Antibody Fv design against the Nitrospira McjB C-terminal domain-containing protein

The target is the Microcin J25-processing protein McjB C-terminal domain-containing protein from Nitrospira.

Target sequence: MSGLVSKYVTIAQAGATILRVRWLSRRRKLPQVLAILSRAATVTVGSRTRIDDAVYYTDRWLELFPFQARGNCFPRTLALYSIARRAGYPVQFHCGVRRRGSGLDGHAWLTLNGSAFYEMNEDWKSFTVTFSYTV

Starting Fv, numbered sequentially along each chain: VH: QITLKESGPTLVKPTQTLTLTCTVSGFSRKYPRDNWIRQPPGKALEWLGVIYQSGRKDYNAAFMSRLTITKDNSKNQVVLTMNNMDPVDTATYYCARSYYGGGSGGFIYWGQGTLVTVSS VL: DIQMTQSPSSLSASVGDRVTITCKASQDIDGYLAWYQQKPGKAPKLLIYDADNRHTGVPDRFSGSGYGTDFTFTISSLQPEDIATYFCQQGYELPFTFGQGTKLEIK

Predicted structure:
Amino acid sequence: MSGLVSKYVTIAQAGATILRVRWLSRRRKLPQVLAILSRAATVTVGSRTRIDDAVYYTDRWLELFPFQARGNCFPRTLALYSIARRAGYPVQFHCGVRRRGSGLDGHAWLTLNGSAFYEMNEDWKSFTVTFSYTV
Amino acid sequence: QITLKESGPTLVKPTQTLTLTCTVSGFSRKYPRDNWIRQPPGKALEWLGVIYQSGRKDYNAAFMSRLTITKDNSKNQVVLTMNNMDPVDTATYYCARSYYGGGSGGFIYWGQGTLVTVSS
Amino acid sequence: DIQMTQSPSSLSASVGDRVTITCKASQDIDGYLAWYQQKPGKAPKLLIYDADNRHTGVPDRFSGSGYGTDFTFTISSLQPEDIATYFCQQGYELPFTFGQGTKLEIK
Repeated sequence: MSGLVSKYVTIAQAGATILRVRWLSRRRKLPQVLAILSRAATVTVGSRTRIDDAVYYTDRWLELFPFQARGNCFPRTLALYSIARRAGYPVQFHCGVRRRGSGLDGHAWLTLNGSAFYEMNEDWKSFTVTFSYTV
Repeated sequence: QITLKESGPTLVKPTQTLTLTCTVSGFSRKYPRDNWIRQPPGKALEWLGVIYQSGRKDYNAAFMSRLTITKDNSKNQVVLTMNNMDPVDTATYYCARSYYGGGSGGFIYWGQGTLVTVSS
Repeated sequence: DIQMTQSPSSLSASVGDRVTITCKASQDIDGYLAWYQQKPGKAPKLLIYDADNRHTGVPDRFSGSGYGTDFTFTISSLQPEDIATYFCQQGYELPFTFGQGTKLEIK
């Protein structure tokens, strides 16, 4: 399989994963979605670079769907959760809140062995965890 | 365009701690990863470790007991600290930048390198 | 750790010749292989990433191919400025590892 063919397969799989997690999120509550996504996990640890590529193309797909703050945070984190679990990485799911003026700002993120998993910056540390999912 | 430059001592005595600083300048695309790689004289390159934009780190297991990589975003600096240096650690040390997605396993930008000699 | 074995260790060729260097991985690395050029006293320069993609600004005479464990790097028509040592590197899993290098000389 050439590098080009592998790239297009990865792009398509990222898109399909986003659609799947959005569909699940409309029909199930968050703990049930995470339980479903955890069942697809394998014991075989995949290439770190293959995970990098999958995350990269997931983010490119989400740029084409410019949802506001509520739209992309959870779909992204759920898609990455599915991708990582299928590749054998035991990521943990978290979400939390922080004060923003008179209201609350929310965020979801993943950790692997206590470290952030593909967060854009260290901003995730400013959130107070309200929910975590551990298998 | 990214420029990387290593700085620090060029001579270290056995058992001492080596500290090297990589200064990064220029415009960068999203999610850079800064790696430390060394090349002993006449030998293959050895990957030492990486620090991600998030602050996460991964180290080569062969060195992780004495290796620390940190970064200072305010100064655009990545710092390598290696304890208990030995003459076999004599090498040219490079910092190199990689990115995830499309060649994420390769090193696109390299510093000029700095030769560190470990001798008594 | 994944071992990267290059052959030949050195090579002498004339300007205009087609040059081929091979790299073998000790296990399947898909297509996550890079090729570098390193001139004496200089840092390596990325030529090929993901086995067969030329990096920006790299001349057309440089190419790569392969998948799995066996990879090939080719210079279609050797130029005088191509005198260097060439390395492969697997980017499949940590720690990233490099071949020992192939020293290329002009006759």

All structures and binding changes described here are computational predictions rather than experimental observations.

The first design carries VL p.Tyr92Asp in CDR-L3, where the tyrosine rests against target Ser47 and its backbone hydrogen-bonds to Ser47 and Arg48. The mutant is predicted to bind less avidly than the parent sequence, meaning the best design so far. It has no reliable pose, so loss of aromatic packing is only a possible cause.

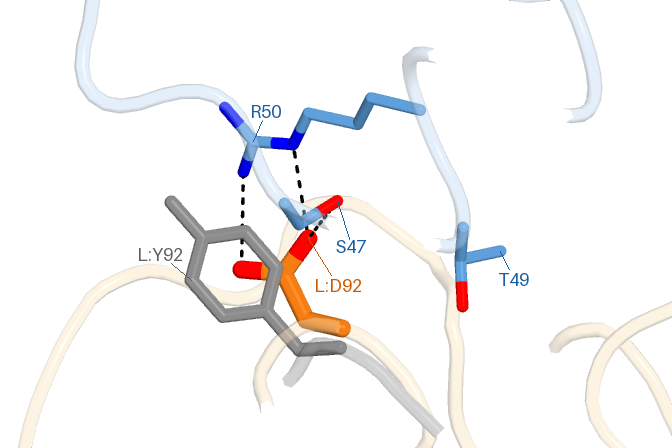
VL p.Tyr92Asp is shown with the old side chain in gray, the new one in orange and target Ser47, Thr49 and Arg50 in blue. Dashes in these pictures mark polar contacts in a single prediction; a bond that most other predictions lack is treated as absent in the text.

VH p.Gly101Trp replaces a CDR-H3 glycine that grazes target Asp53 and Tyr56. For this variant, the predicted affinity declines. The complex cannot be modeled confidently, although the indole may be too bulky or the loop may need glycine's flexibility.

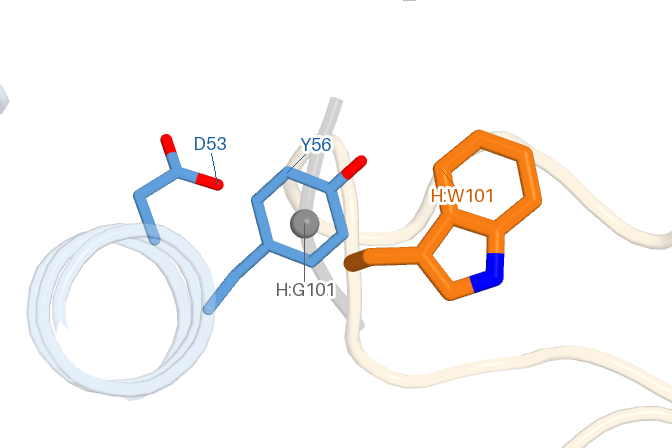
VH p.Gly101Trp is shown with target Asp53 and Tyr56.

VH p.Tyr52Val replaces a CDR-H2 tyrosine hydrogen-bonded to target Arg48. When the edit is modeled, the complex is destabilized. No dependable pose emerges, but valine's shorter reach and lack of a hydroxyl offer a plausible explanation.

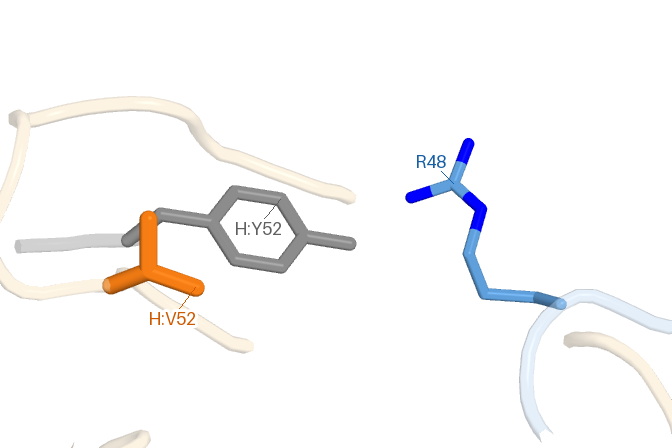
VH p.Tyr52Val is shown with target Arg48.

VH p.Tyr100Leu alters a CDR-H3 residue that lies against target Asp52, Val55 and Tyr56 and hydrogen-bonds to Asp59. The mutant is expected to bind more avidly and becomes the parent sequence. Leucine keeps the contacts with Asp52 and Tyr56 and gains target Tyr118. A branched aliphatic group may fit this helical surface well enough to outweigh the lost hydrogen bond.

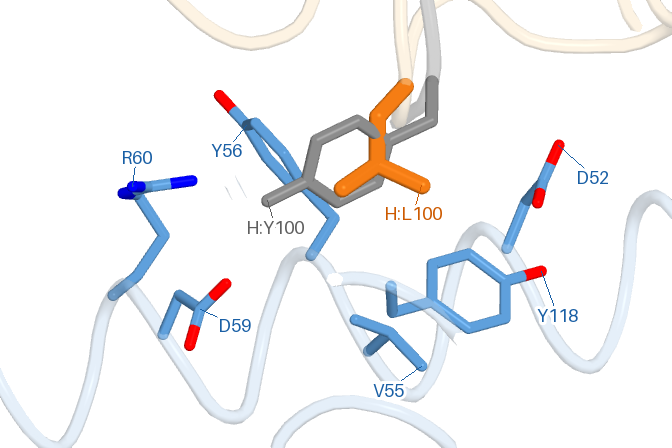
VH p.Tyr100Leu is shown with target Asp52, Val55, Tyr56, Asp59 and Tyr118.

The next design combines VH p.Arg56Ser in CDR-H2 with VH p.Gly105His in CDR-H3. The arginine contacts target Ser115 and sits near the like-charged Arg48, while the glycine brushes target Thr49. The predicted affinity improves, and both edits are carried forward. VH Ser56 hydrogen-bonds to the backbone of target Ala116, and VH His105 meets target Thr49 and hydrogen-bonds to Asp53. Further hydrogen bonds join the VH Ser54 backbone to target Trp124 and VH Asn73 to target Glu122. Reduced repulsion and the new bonds could both help, but this design alone cannot separate the edits.

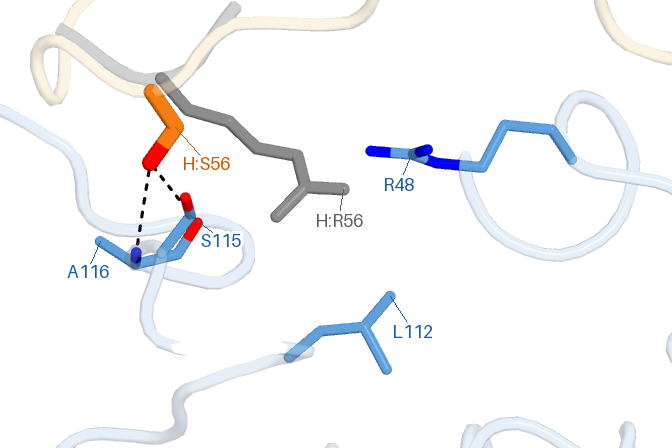
VH p.Arg56Ser is shown with target Arg48, Ser115 and Ala116.

VH p.Gly102Leu replaces a CDR-H3 glycine in marginal contact with target Asp53, Tyr56 and Tyr57. The modeled complex is about as stable as before, and the edit is not kept. Leucine reaches target Lys7 and Tyr57, but this packing apparently brings no net benefit.

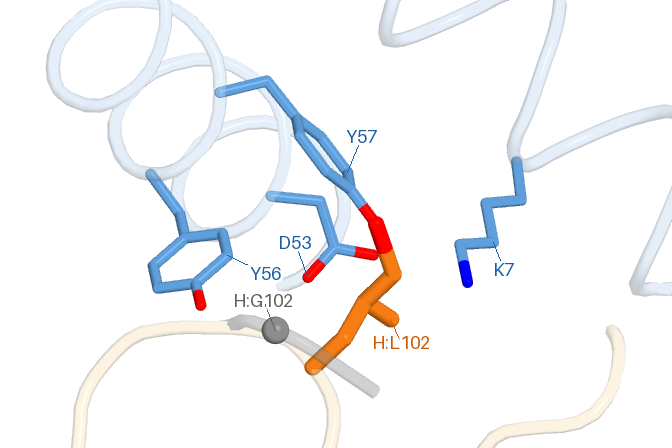
VH p.Gly102Leu is shown with target Lys7, Asp53, Tyr56 and Tyr57.

VH p.Ser56Arg and VH p.Asp58Pro together alter CDR-H2, where the serine bonds to target Ala116 and the aspartate forms a salt bridge with target Arg48. The mutant is predicted to bind far less avidly than the parent sequence. VH Arg56 again lies near Arg48, and the proline makes no lasting contact. The bonds from VH Asn73 to target Glu122 and from VL Tyr92 to target Arg48 disappear, although VH Tyr31 and VL Tyr92 gain bonds to target Asp59 and Thr49, respectively. Exchanging attraction for repulsion probably hurts, and proline may also distort the backbone.

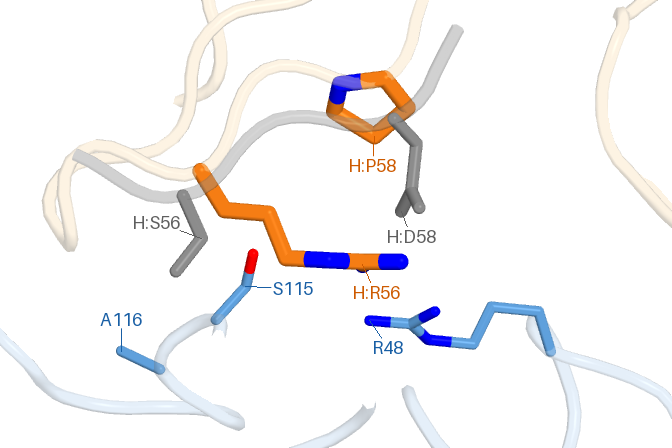
VH p.Ser56Arg and p.Asp58Pro are shown with target Arg48, Ser115 and Ala116.

VH p.Asp58Phe changes only the salt-bridge partner of target Arg48. For this variant, the computed affinity declines. Phenylalanine lies against the arginine, and the hydrogen bonds to target Trp124 and Glu122 are lost. Aromatic contact appears to be a poor substitute for a complementary charge here.

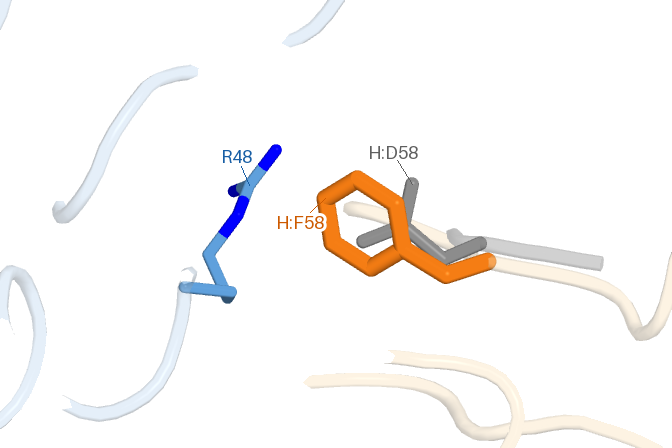
VH p.Asp58Phe is shown with target Arg48.

VH p.Gln53Tyr is paired with VH p.Leu100Val. The CDR-H2 glutamine hydrogen-bonds to the backbone of target Met120, and the leucine contacts target Asp52, Tyr56 and Tyr118. When the pair is modeled, the complex is destabilized. The new tyrosine merely rests on Met120, and valine no longer reaches Tyr56. VH Tyr52 gains packing against target Arg48, but the bonds to target Trp124 and Glu122 vanish. Valine may be too short, though either edit could be responsible.

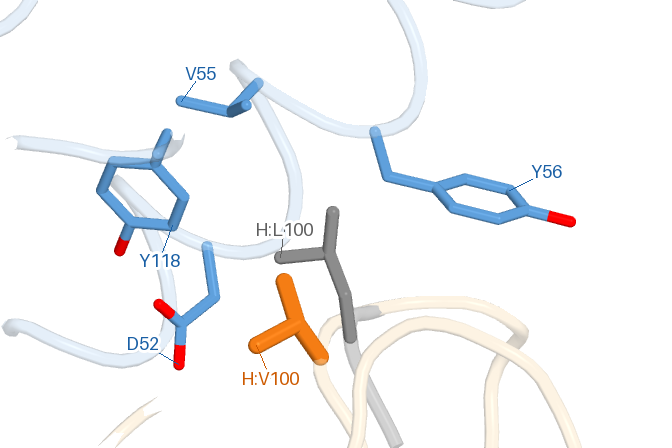
VH p.Leu100Val is shown with target Asp52, Val55, Tyr56 and Tyr118.

VL p.Tyr32Leu replaces a CDR-L1 tyrosine that contacts target Thr49 and Arg50 and hydrogen-bonds to Asp53. The mutant is expected to bind much as the parent sequence does and is not retained. Leucine keeps only the Thr49 contact, suggesting that the ring and hydroxyl are dispensable in this background.

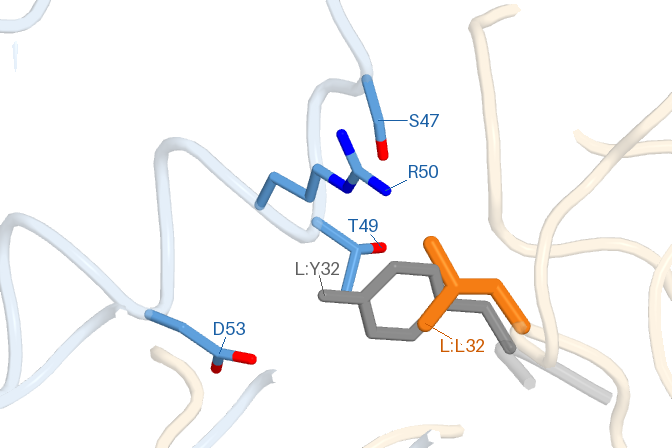
VL p.Tyr32Leu is shown with target Ser47, Thr49, Arg50 and Asp53.

VH p.Arg33Gly in CDR-H1 accompanies VL p.Asp30Tyr in CDR-L1. The original residues form salt bridges with target Asp52 and Arg50, respectively. The predicted affinity declines sharply, and the Fv cannot be placed with confidence. One or both charge pairs probably anchor the interface, but their separate contributions are unresolved.

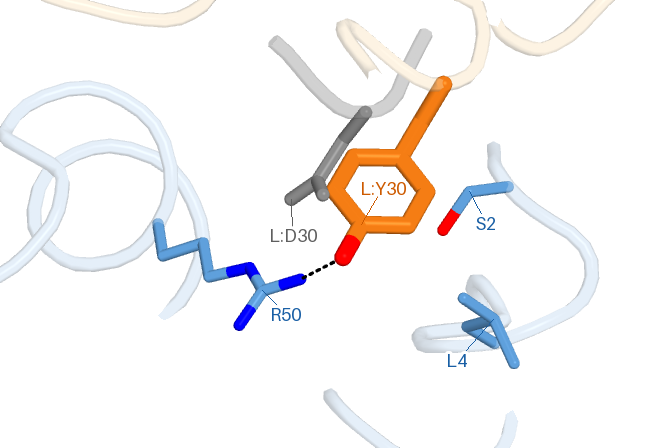
VL p.Asp30Tyr is shown with target Ser2, Leu4 and Arg50.

VH p.Gln53Lys replaces the glutamine bonded to the backbone of target Met120. Modeled stability is essentially unaffected, and the parent sequence stands. Lysine lies against Met120 without the hydrogen bond, so that bond may be minor or offset by the packing.

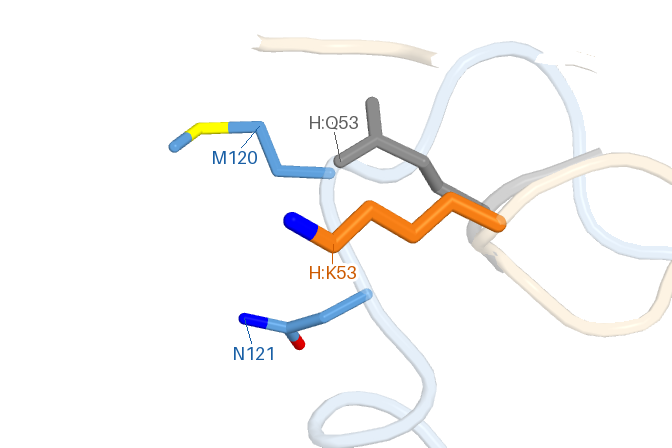
VH p.Gln53Lys is shown with target Met120 and Asn121.

VH p.His105Gly reverts the histidine that contacts target Thr49 and Asp53. The mutant is predicted to bind about as well as the parent sequence, which keeps its histidine. Glycine makes no persistent contact, and VH Asn73 loses its bond to target Glu122. The earlier paired gain therefore probably comes mainly from VH p.Arg56Ser.

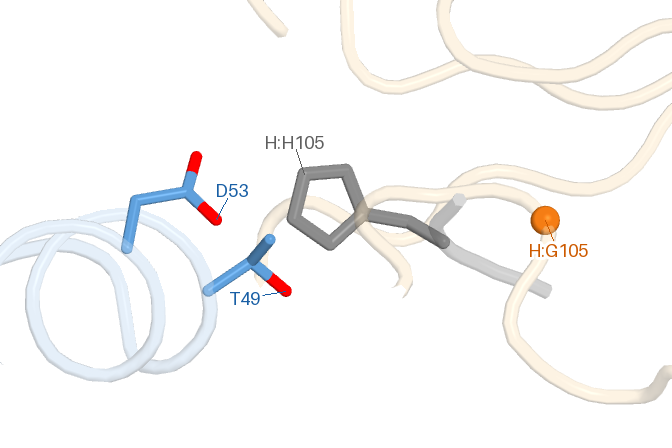
VH p.His105Gly is shown with target Thr49 and Asp53.

VH p.Lys30His alters a CDR-H1 lysine that only skims target Glu63. The computed affinity holds steady, and the edit is not adopted. Histidine lightly touches target Arg60, and VH Tyr31 gains a hydrogen bond to target Asp59. Neither residue at VH position 30 engages closely, which may explain the tolerance.

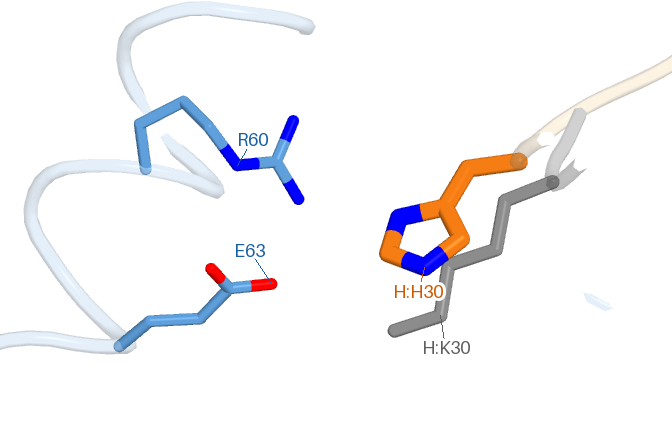
VH p.Lys30His is shown with target Arg60 and Glu63.

VL p.Gly91His adds a side chain to a CDR-L3 residue whose backbone hydrogen-bonds to target Thr49. When the edit is modeled, the complex is stabilized, and the design becomes the parent sequence. Histidine preserves the backbone bond and also bonds to Thr49 through its side chain, while VH Tyr31 gains contact with target Arg60. Reinforcing an existing polar contact is the likely benefit.

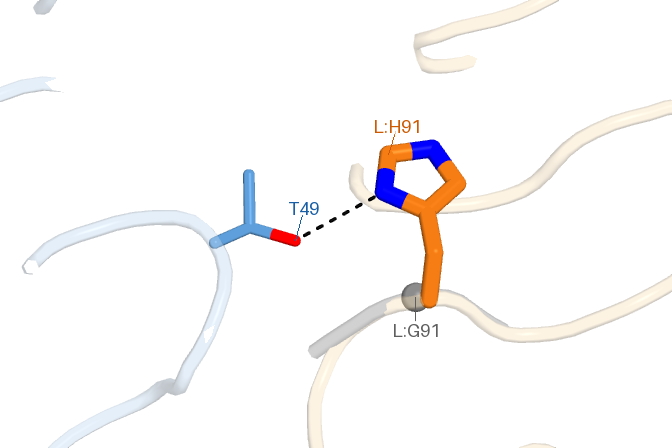
VL p.Gly91His is shown with target Thr49.

The best design overall carries VH p.Arg56Ser, p.Tyr100Leu and p.Gly105His with VL p.Gly91His. It is predicted to bind far better than the starting Fv, with moderate confidence in the modeled interface.

Final sequence: VH: QITLKESGPTLVKPTQTLTLTCTVSGFSRKYPRDNWIRQPPGKALEWLGVIYQSGSKDYNAAFMSRLTITKDNSKNQVVLTMNNMDPVDTATYYCARSYLGGGSHGFIYWGQGTLVTVSS VL: DIQMTQSPSSLSASVGDRVTITCKASQDIDGYLAWYQQKPGKAPKLLIYDADNRHTGVPDRFSGSGYGTDFTFTISSLQPEDIATYFCQQHYELPFTFGQGTKLEIK

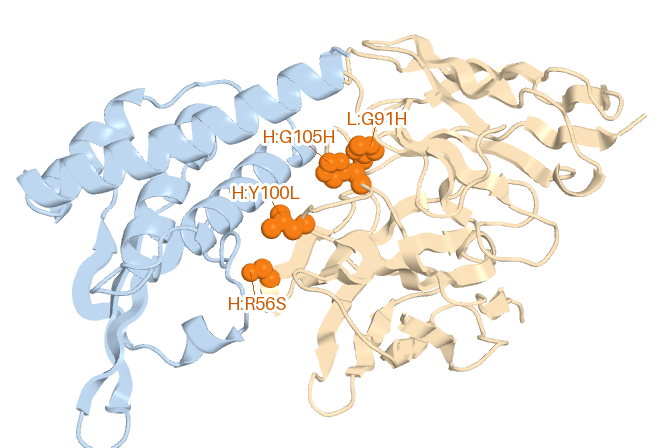
The final complex is shown with the target in pale blue, the Fv in pale orange and side chains that differ from the start as orange spheres.

The predictions favor a binder that complements the charges at the start of the target helix beginning at Arg48. VH Asp58 pairs with target Arg48, while VH Arg33 and VL Asp30, tested only together, pair with target Asp52 and Arg50. They also favor leucine at VH 100 against target Asp52, Tyr56 and Tyr118, a small neutral serine at VH 56 beside target Ala116, and a hydrogen-bonding histidine at VL 91 facing target Thr49. The tyrosines at VH 52 and VL 92 appear worth keeping, whereas VH 30, 53, 102 and 105 and VL 32 tolerate the single edits tried. The predictions argue against placing positive charge near target Arg48, removing the salt bridges described above, introducing a bulky residue at VH 101 and, less certainly, shortening VH Leu100.